# Reshaping a nanobody against a competence-specific regulator

The surface this binder covers is built mostly from helices, with a little loop, and it mixes hydrophobic side chains with polar and charged ones. It belongs to the competence-specific regulator of Amphritea balenae, and the sequence shown may be just one domain of that protein. The binder is a 121-residue nanobody with three variable loops, CDR1 to CDR3. All structures and binding effects here are model predictions, not experimental findings.

Target sequence: MAALPGLGPKSAQWLAQVGIITEQQLRKLGPVRAFLLLERGCSVKPSLNFLYAMVGALEERHWQDVALHDKARLLMELESYREMDQFFE

Starting nanobody: QVQLVESGGGSVQAGGSLRLSCAASGYLDDIDPVAWFRQAPGKGDERVAVIYILTGYTNYADSVKGRFTISQDNAKNTVYLQMNSLKPEDTALYYCASGRYGTTSRAGINWGQGTQVTVSS

A model of the two together, with the target as the first chain:
Amino acid sequence: MAALPGLGPKSAQWLAQVGIITEQQLRKLGPVRAFLLLERGCSVKPSLNFLYAMVGALEERHWQDVALHDKARLLMELESYREMDQFFE
Amino acid sequence: QVQLVESGGGSVQAGGSLRLSCAASGYLDDIDPVAWFRQAPGKGDERVAVIYILTGYTNYADSVKGRFTISQDNAKNTVYLQMNSLKPEDTALYYCASGRYGTTSRAGINWGQGTQVTVSS
């Protein structure tokens, strides 16, 4: 169930709703793409803090450190993937 | 770079079924997502169905929901489009495209050349 270090059981439940049940799946897909899948496929609308938490879990960093230092990069990646998803959808 | 080759097109009467294949030259685990598009004469491209290989998540255009099913077979490195209850307006060149892990660039999209589907009334 909670096979995602740094993420609680609720986060694991949300990710499972979009087919992400292992750390390896989350790492291969990436936290930005996972966030986009959650936006359209999860019963709960994810917040940016959850994006930071996924990055922190994969990089062994506190989500607040991610928010402080990586926000601009993550927002740029998010917009780029949104454009890619719009192309395929 | 992964190459995509479509097959399974042909002619069928309205109400019939066809199954299209999109065979990848490499492992499906190296590409994500894979989508089917179609281009009817005089129309722009329409995205028909998409599958996210890693998660199995799928989505469909409203015009094909309930009639078309996209699926994957990782052992054969192939994505399928099962088309049921075909209508003349489904007549088009069908082609697949894929993204690649680690890129957000549209220049990194792999394209197939397409397979023709013709549905007669």

Residues are numbered sequentially along each chain, without an antibody numbering scheme. Every substitution is in the nanobody, and each candidate is compared with its parent, the best design so far. The starting design has no reliable predicted placement on the target.

## 1. What do D30E, L54Y, T55M and S98V do together?

The candidate comes out behind in the prediction. It lengthens an acidic side chain in CDR1, enlarges two CDR2 residues and swaps a CDR3 hydroxyl for a hydrophobic branch. Neither it nor the parent settles into a dependable pose, so contacts cannot explain the difference.

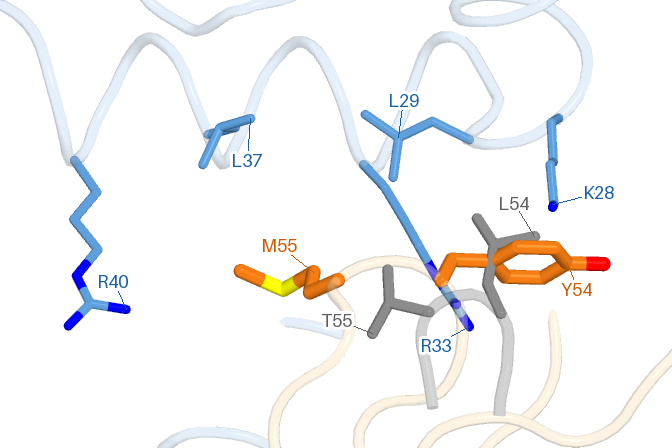
T55M and L54Y in an overlay with target Lys28, Leu29, Arg33, Leu37 and Arg40, with old side chains gray, new ones orange and target residues blue. Dashes in these pictures mark polar contacts in a single prediction; the discussion ignores those that don't recur across predictions.

## 2. How does the nanobody respond to P33Y, Y52D and S105Y?

The modelled interaction gets weaker. CDR1 loses a rigid proline, CDR2 trades an aromatic ring for a negative charge, and CDR3 gains a bulky tyrosine. The placement remains uncertain, and no single substitution can be blamed.

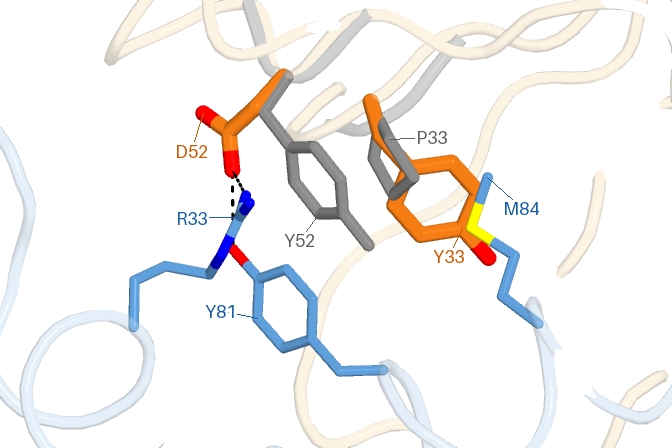
Y52D and P33Y in an overlay with target Arg33, Tyr81 and Met84.

## 3. What follows from P33L, L54V and Y101L?

This set also falls behind the parent in the prediction. It puts a branched hydrophobic residue in each loop, in CDR3 at the expense of an aromatic ring. Such side chains pay off when they have a matching surface to bury against, and no trustworthy pose shows one here.

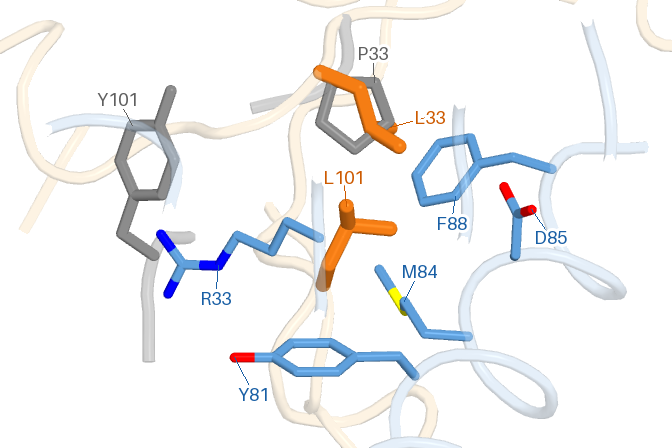
Y101L and P33L in an overlay with target Arg33, Tyr81, Met84, Asp85 and Phe88.

## 4. What does V50M do on its own?

It weakens the modelled interaction. A compact valine in CDR2 becomes a longer, more flexible methionine. The loss belongs to this one substitution, but without a settled pose its cause is unknown.

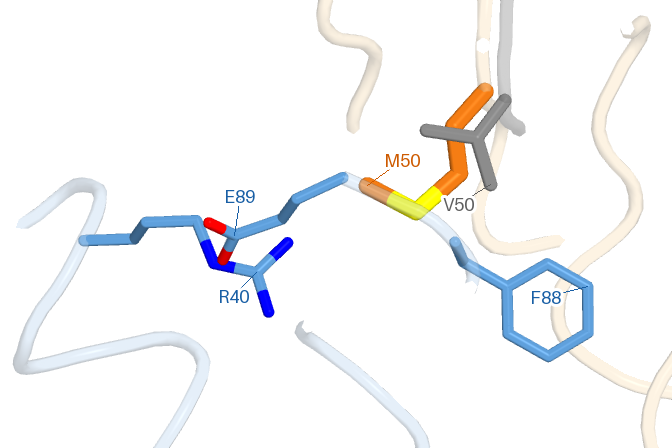
V50M with target Arg40, Phe88 and Glu89.

## 5. How do D29G, L54K, G99L and R106Y fare?

Together they come out behind in the prediction. CDR1 loses an acid and CDR2 gains a positive charge, while CDR3 exchanges a glycine and an arginine for bulky, uncharged residues. Charge and flexibility shift at once, and the complex is still too uncertain to interpret.

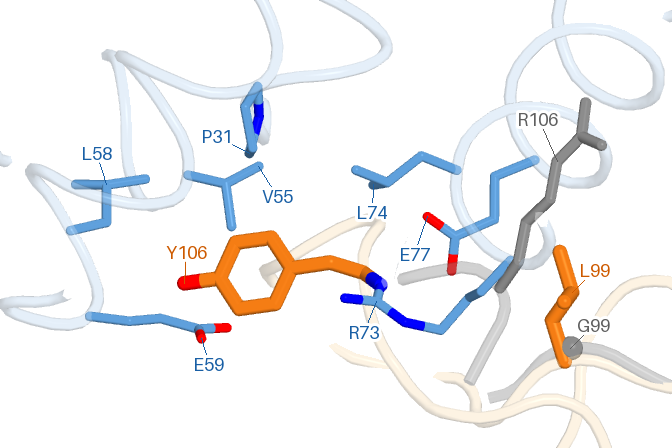
R106Y and G99L in an overlay with target Pro31, Val55, Leu58, Arg73, Leu74 and Glu77.

## 6. What happens with G99H, R100Y and R106Y?

The predicted interaction is again weaker than the parent's. CDR3 takes on three rings while giving up two positive charges and a flexible glycine. The added aromatic surface brings no reliable docking.

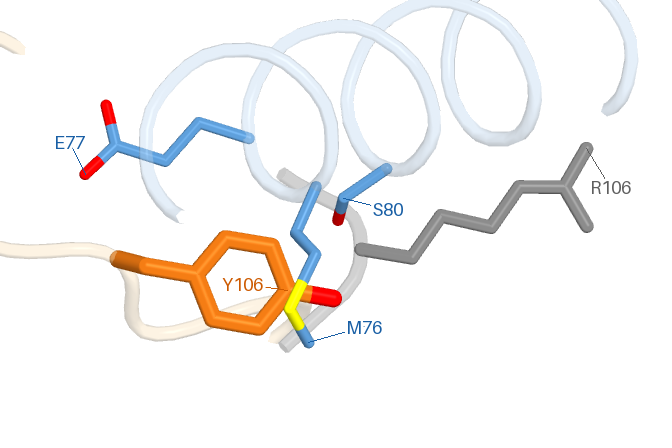
R106Y in an overlay with target Met76, Glu77 and Ser80.

## 7. Where do Y57N, S98I and I109E leave the design?

They leave it behind the parent in the prediction. A CDR2 ring shrinks to a small amide, and CDR3 gains an isoleucine at one position while losing another to a charged glutamate. There are no dependable contacts to show which matters.

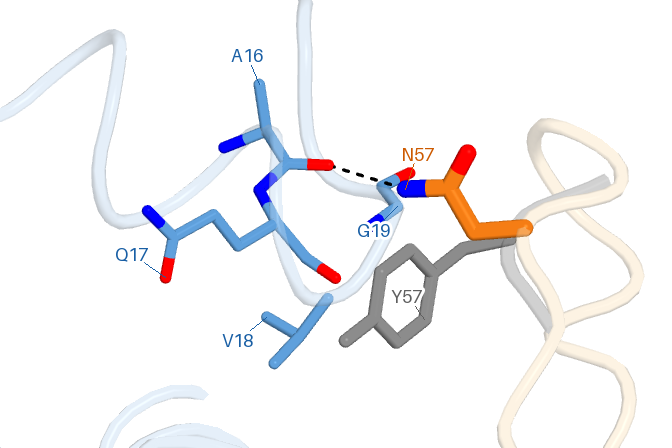
Y57N in an overlay with target Ala16, Gln17, Val18 and Gly19.

## 8. What is the effect of R106M?

The modelled interaction is essentially unchanged. Methionine keeps a long side chain at this CDR3 position but drops the charge, which seems to matter little while the nanobody lacks a defined pose. The substitution is not kept.

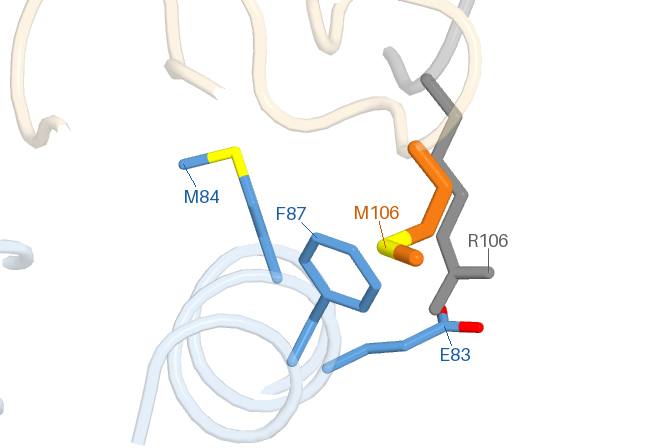
R106M with target Glu83, Met84 and Phe87.

## 9. What does A35L change?

The candidate comes out behind in the prediction. Leucine needs much more room than this CDR1 alanine, so crowding is possible, though the uncertain structures cannot confirm it. The starting design remains the parent.

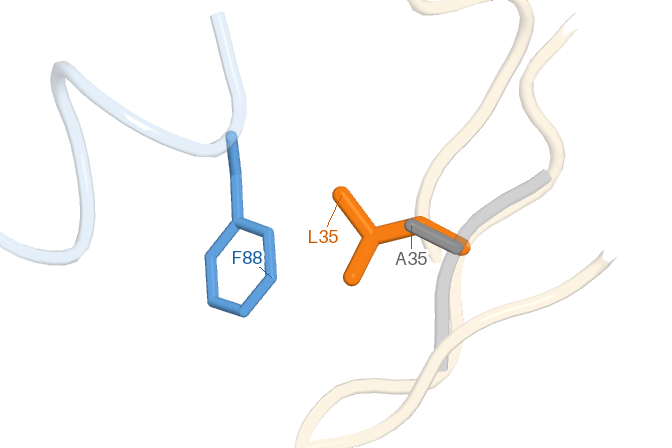
A35L with target Phe88.

## 10. How does T55V fare?

It comes out far ahead in the prediction and becomes the new parent. The nanobody now has a credible pose, in which its CDR2 Val55 rests against Gly19 and Ile20 in a target loop.

Threonine and valine have nearly the same shape, but valine carries a methyl in place of the hydroxyl. A buried hydroxyl is costly unless it finds a hydrogen-bond partner, so the likely explanation is that this spot suits a compact, nonpolar group. Methionine brought no such gain in candidate 1, although other substitutions accompanied it.

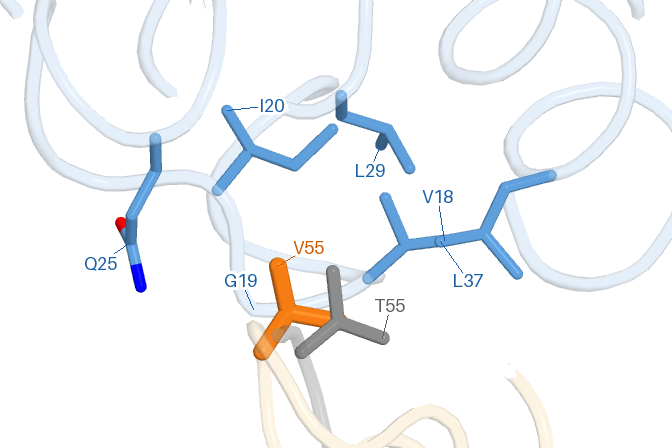
T55V with target Val18, Gly19, Ile20, Gln25, Leu29 and Leu37.

## 11. What comes of P33I, A35M and N59R?

The modelled interaction gets much weaker, and the pose is no longer reliable. In the parent, CDR1 residues Pro33 and Ala35 both lie against target Phe88, while CDR2 Asn59 has no consistent partner. Larger side chains may crowd that phenylalanine, which would fit the earlier setbacks involving positions 33 and 35. The new arginine could also contribute.

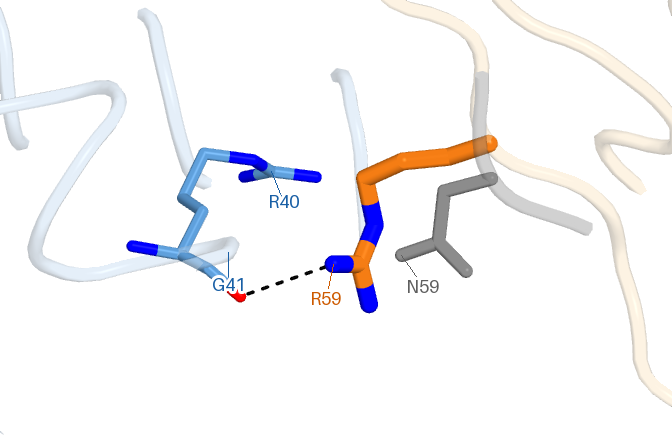
N59R with target Arg40 and Gly41.

## 12. What do Y52N, S98N and R106W do?

They put the candidate far behind in the prediction, with no settled placement. The parent's Tyr52 lies against target Leu37 and hydrogen-bonds to target Arg40 and Asp85. In CDR3, Ser98 grazes target Phe88 and Arg106 leans on target Phe87.

Asparagine can form hydrogen bonds but lacks tyrosine's reach and broad face, and tryptophan may be awkward to fit beside Phe87. Either could contribute to the loss.

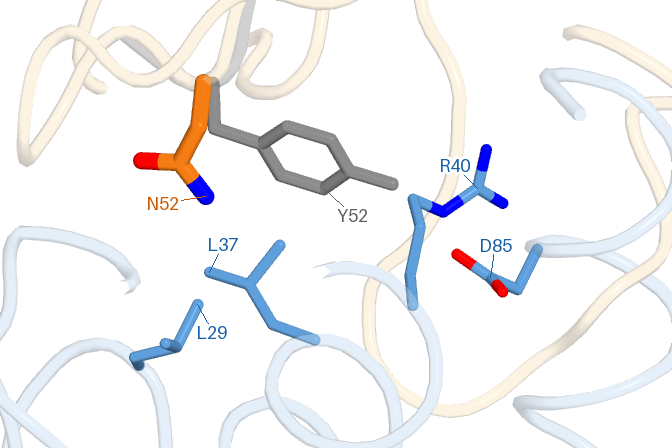
Y52N in an overlay with target Leu29, Leu37, Arg40 and Asp85.

## 13. How do A97L, Y101F, T103S and R106P affect the design?

The modelled interaction gets much stronger, and all four CDR3 substitutions pass into the new parent. Leu97 packs against target Phe88, where alanine only brushed Phe87 and Phe88. Phe101 keeps the tyrosine's contact with target Lys28 but exchanges Leu29 for Arg33. Ser103 gives up the threonine's backbone hydrogen bond to Arg33 and lightly touches target Tyr81 and Met84. Pro106 sits on Phe87, as arginine did.

Elsewhere, the backbone of nanobody Gly102 gains a hydrogen bond to Tyr81, and nanobody Ile109 meets Met84. The nanobody's Ala35 loses contact with Phe88 and its framework Phe37 with Phe87, while its Tyr52 no longer bonds to target Asp85. CDR3 appears to reseat along the target helix, perhaps stiffened by proline, but the credit belongs to the set.

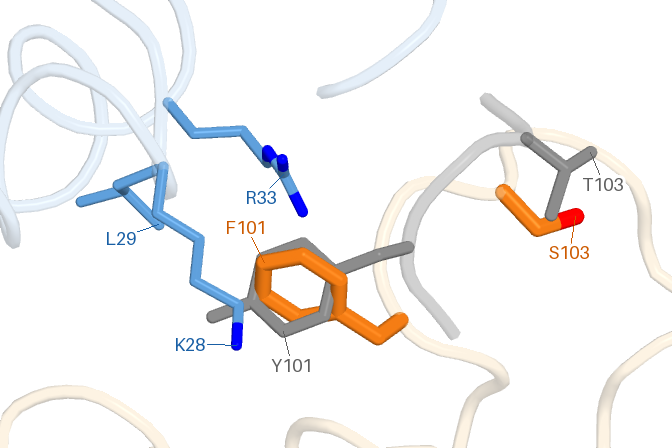
Y101F and T103S with target Lys28, Leu29 and Arg33.

## 14. What follows from S105G?

The candidate falls behind in the prediction. The CDR3 serine only skims target Met84, and the glycine only skims target Tyr81, yet their neighbors shift. Nanobody Phe101 leaves target Lys28, Thr104 leaves target Ser80, and Gly102 loses its hydrogen bond to Tyr81.

Nanobody Asp32 gains packing and a salt bridge with target Arg33, and nanobody Ala35 returns to target Phe88, but these do not compensate. Glycine probably loosens the loop, which suggests that a residue with little contact can matter through backbone shape.

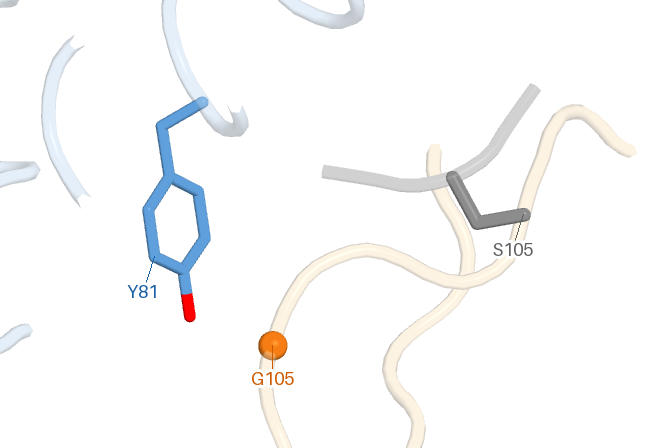
S105G in an overlay with target Tyr81.

## 15. What happens with Y52F, V55Y and G99L?

The predicted interaction weakens sharply and the pose becomes uncertain. Phenylalanine keeps the ring that Tyr52 lays against target Leu37, but lacks the hydroxyl that bonds to target Arg40. Tyrosine puts a large ring where Val55 fits against target Gly19 and Ile20. Leucine adds bulk where Gly99 just reaches target Phe88. A missing hydrogen bond and crowding are both plausible causes, and this candidate cannot separate them.

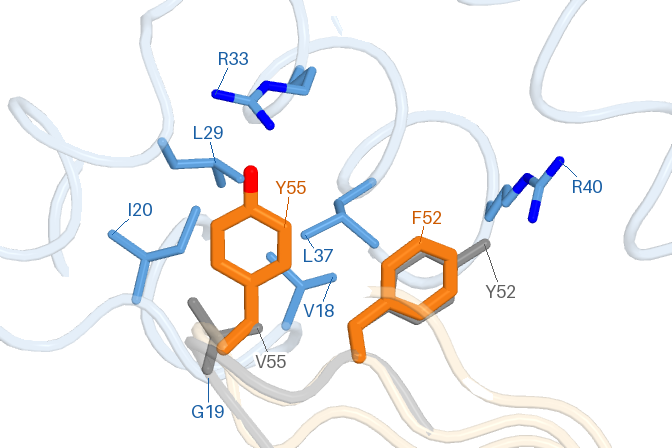
V55Y and Y52F in an overlay with target Val18, Gly19, Ile20, Leu37 and Arg40.

## 16. Where do Y57W, F101E, P106Y and I109G leave the design?

It ends up far behind in the prediction, without a dependable pose. All four replaced residues touch the target in the parent: Tyr57 at Val18 and Gly41, Phe101 at Lys28 and Arg33, Pro106 at Phe87, and Ile109 at Met84 and Phe87.

Glutamate might seem a natural partner for lysine and arginine, but their long stems also offer packing surface to a ring. Removing that ring and the isoleucine side chain, while enlarging the other two residues, probably disturbs several fits at once.

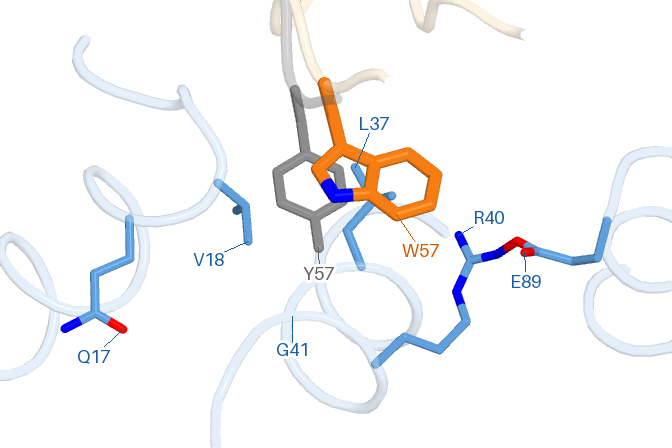
Y57W with target Gln17, Val18, Leu37, Arg40, Gly41 and Glu89.

## 17. What does G102A do on its own?

The modelled interaction becomes far weaker. In the parent, this CDR3 glycine hydrogen-bonds through its backbone to target Tyr81, whereas with alanine the whole placement is in doubt. Glycine allows backbone angles and close approaches that other residues resist, so the added methyl probably distorts the loop or has no room.

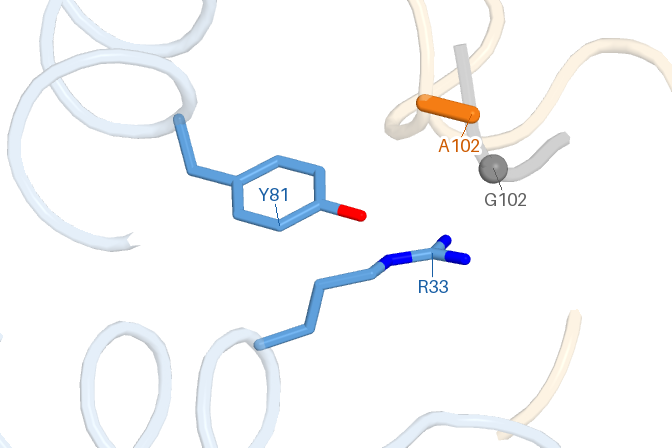
G102A with target Arg33 and Tyr81.

## 18. How do L97N, G99A and A107S fare?

The candidate comes out ahead in the prediction, and its three CDR3 substitutions are carried forward. Asn97 keeps the leucine's packing against target Phe88 and adds a hydrogen bond to the backbone of target Phe87. Ala99 rests on Phe88, which glycine hardly reached, and nanobody Ala35 regains contact with the same ring. Position 107 has no consistent target contact before or after.

A polar group can suit a hydrophobic patch when it finds a backbone partner. Alanine may fill a small gap at position 99, where leucine and histidine appeared only in losing sets. None of these three substitutions is tested alone.

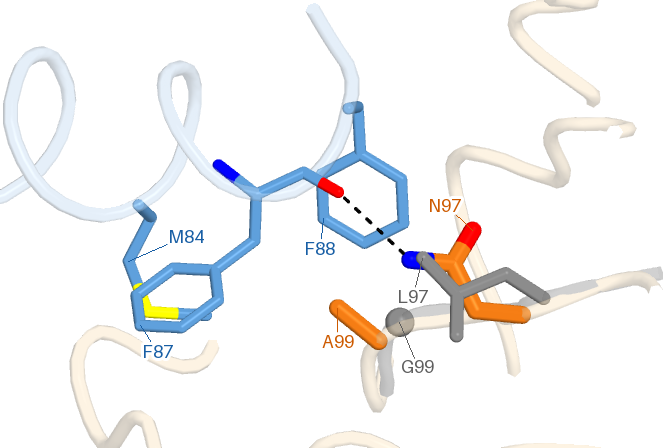
L97N and G99A with target Met84, Phe87 and Phe88.

## 19. What is the effect of Y57R?

It drops the candidate far behind in the prediction and leaves no reliable pose. The parent's CDR2 Tyr57 spreads across target Val18, Leu37, Arg40 and Gly41. Arginine replaces that flat ring with a flexible chain and may bring a positive charge close to Arg40. Asparagine and tryptophan also appeared here in losing sets, consistent with a site that suits tyrosine's size and shape.

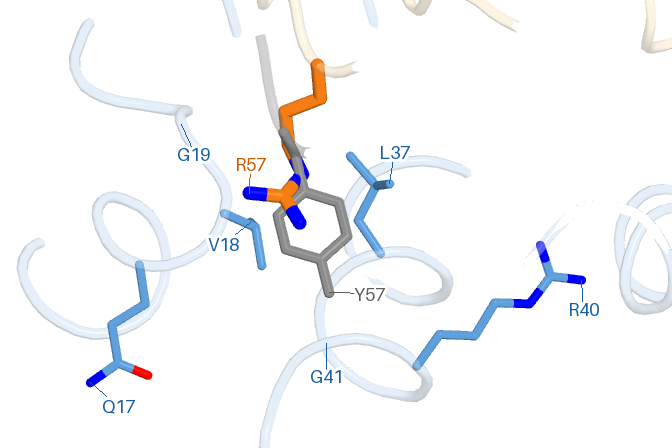
Y57R with target Gln17, Val18, Gly19, Leu37, Arg40 and Gly41.

## What this target wants from a binder

The best design is candidate 18, which has a confident modelled interface and comes out far ahead of the start in the prediction. It carries T55V, A97N, G99A, Y101F, T103S, R106P and A107S.

Final nanobody: QVQLVESGGGSVQAGGSLRLSCAASGYLDDIDPVAWFRQAPGKGDERVAVIYILVGYTNYADSVKGRFTISQDNAKNTVYLQMNSLKPEDTALYYCNSARFGSTSPSGINWGQGTQVTVSS

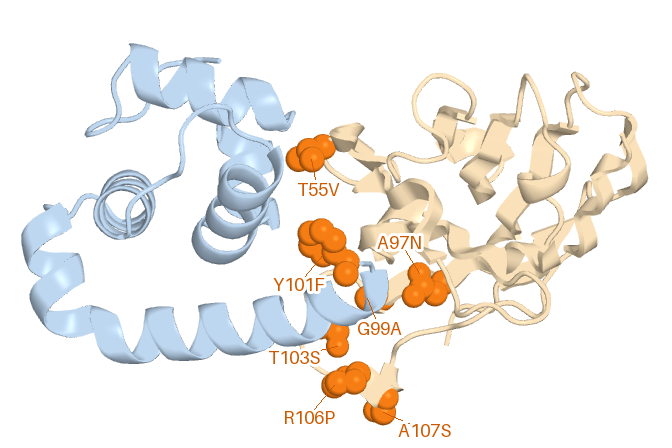
The whole final complex, with the target pale blue, the nanobody pale orange and side chains that differ from the start as orange spheres.

In CDR2, the predictions favor a compact, nonpolar Val55 against target Gly19, the one gain traced to a single substitution. They also favor keeping Tyr57 over target Val18, Leu37, Arg40 and Gly41, and Tyr52 where it both packs and hydrogen-bonds to Arg40. Nanobody Leu54 adds hydrophobic contact with target Lys28 and Leu29.

Target Phe88 is a hub, surrounded by nanobody Pro33, Ala35, Phe37, Asn97, Ala99 and Ile109. The predictions favor small residues at 33, 35 and 99, and an amide at 97 that reaches the backbone of target Phe87. The favored CDR3 also sets hydrophobic Pro106 and Ile109 against target Met84 and Phe87, a ring at 101 against target Lys28 and Arg33, and Thr104 against target Ser80 and Tyr81. Several of these preferences rest on grouped substitutions and are less certain.

The predictions argue most directly against arginine at nanobody position 57, alanine in place of Gly102 and glycine in place of Ser105. More tentatively, they disfavor extra bulk at 55 or around target Phe88, and replacing the tyrosine at 52.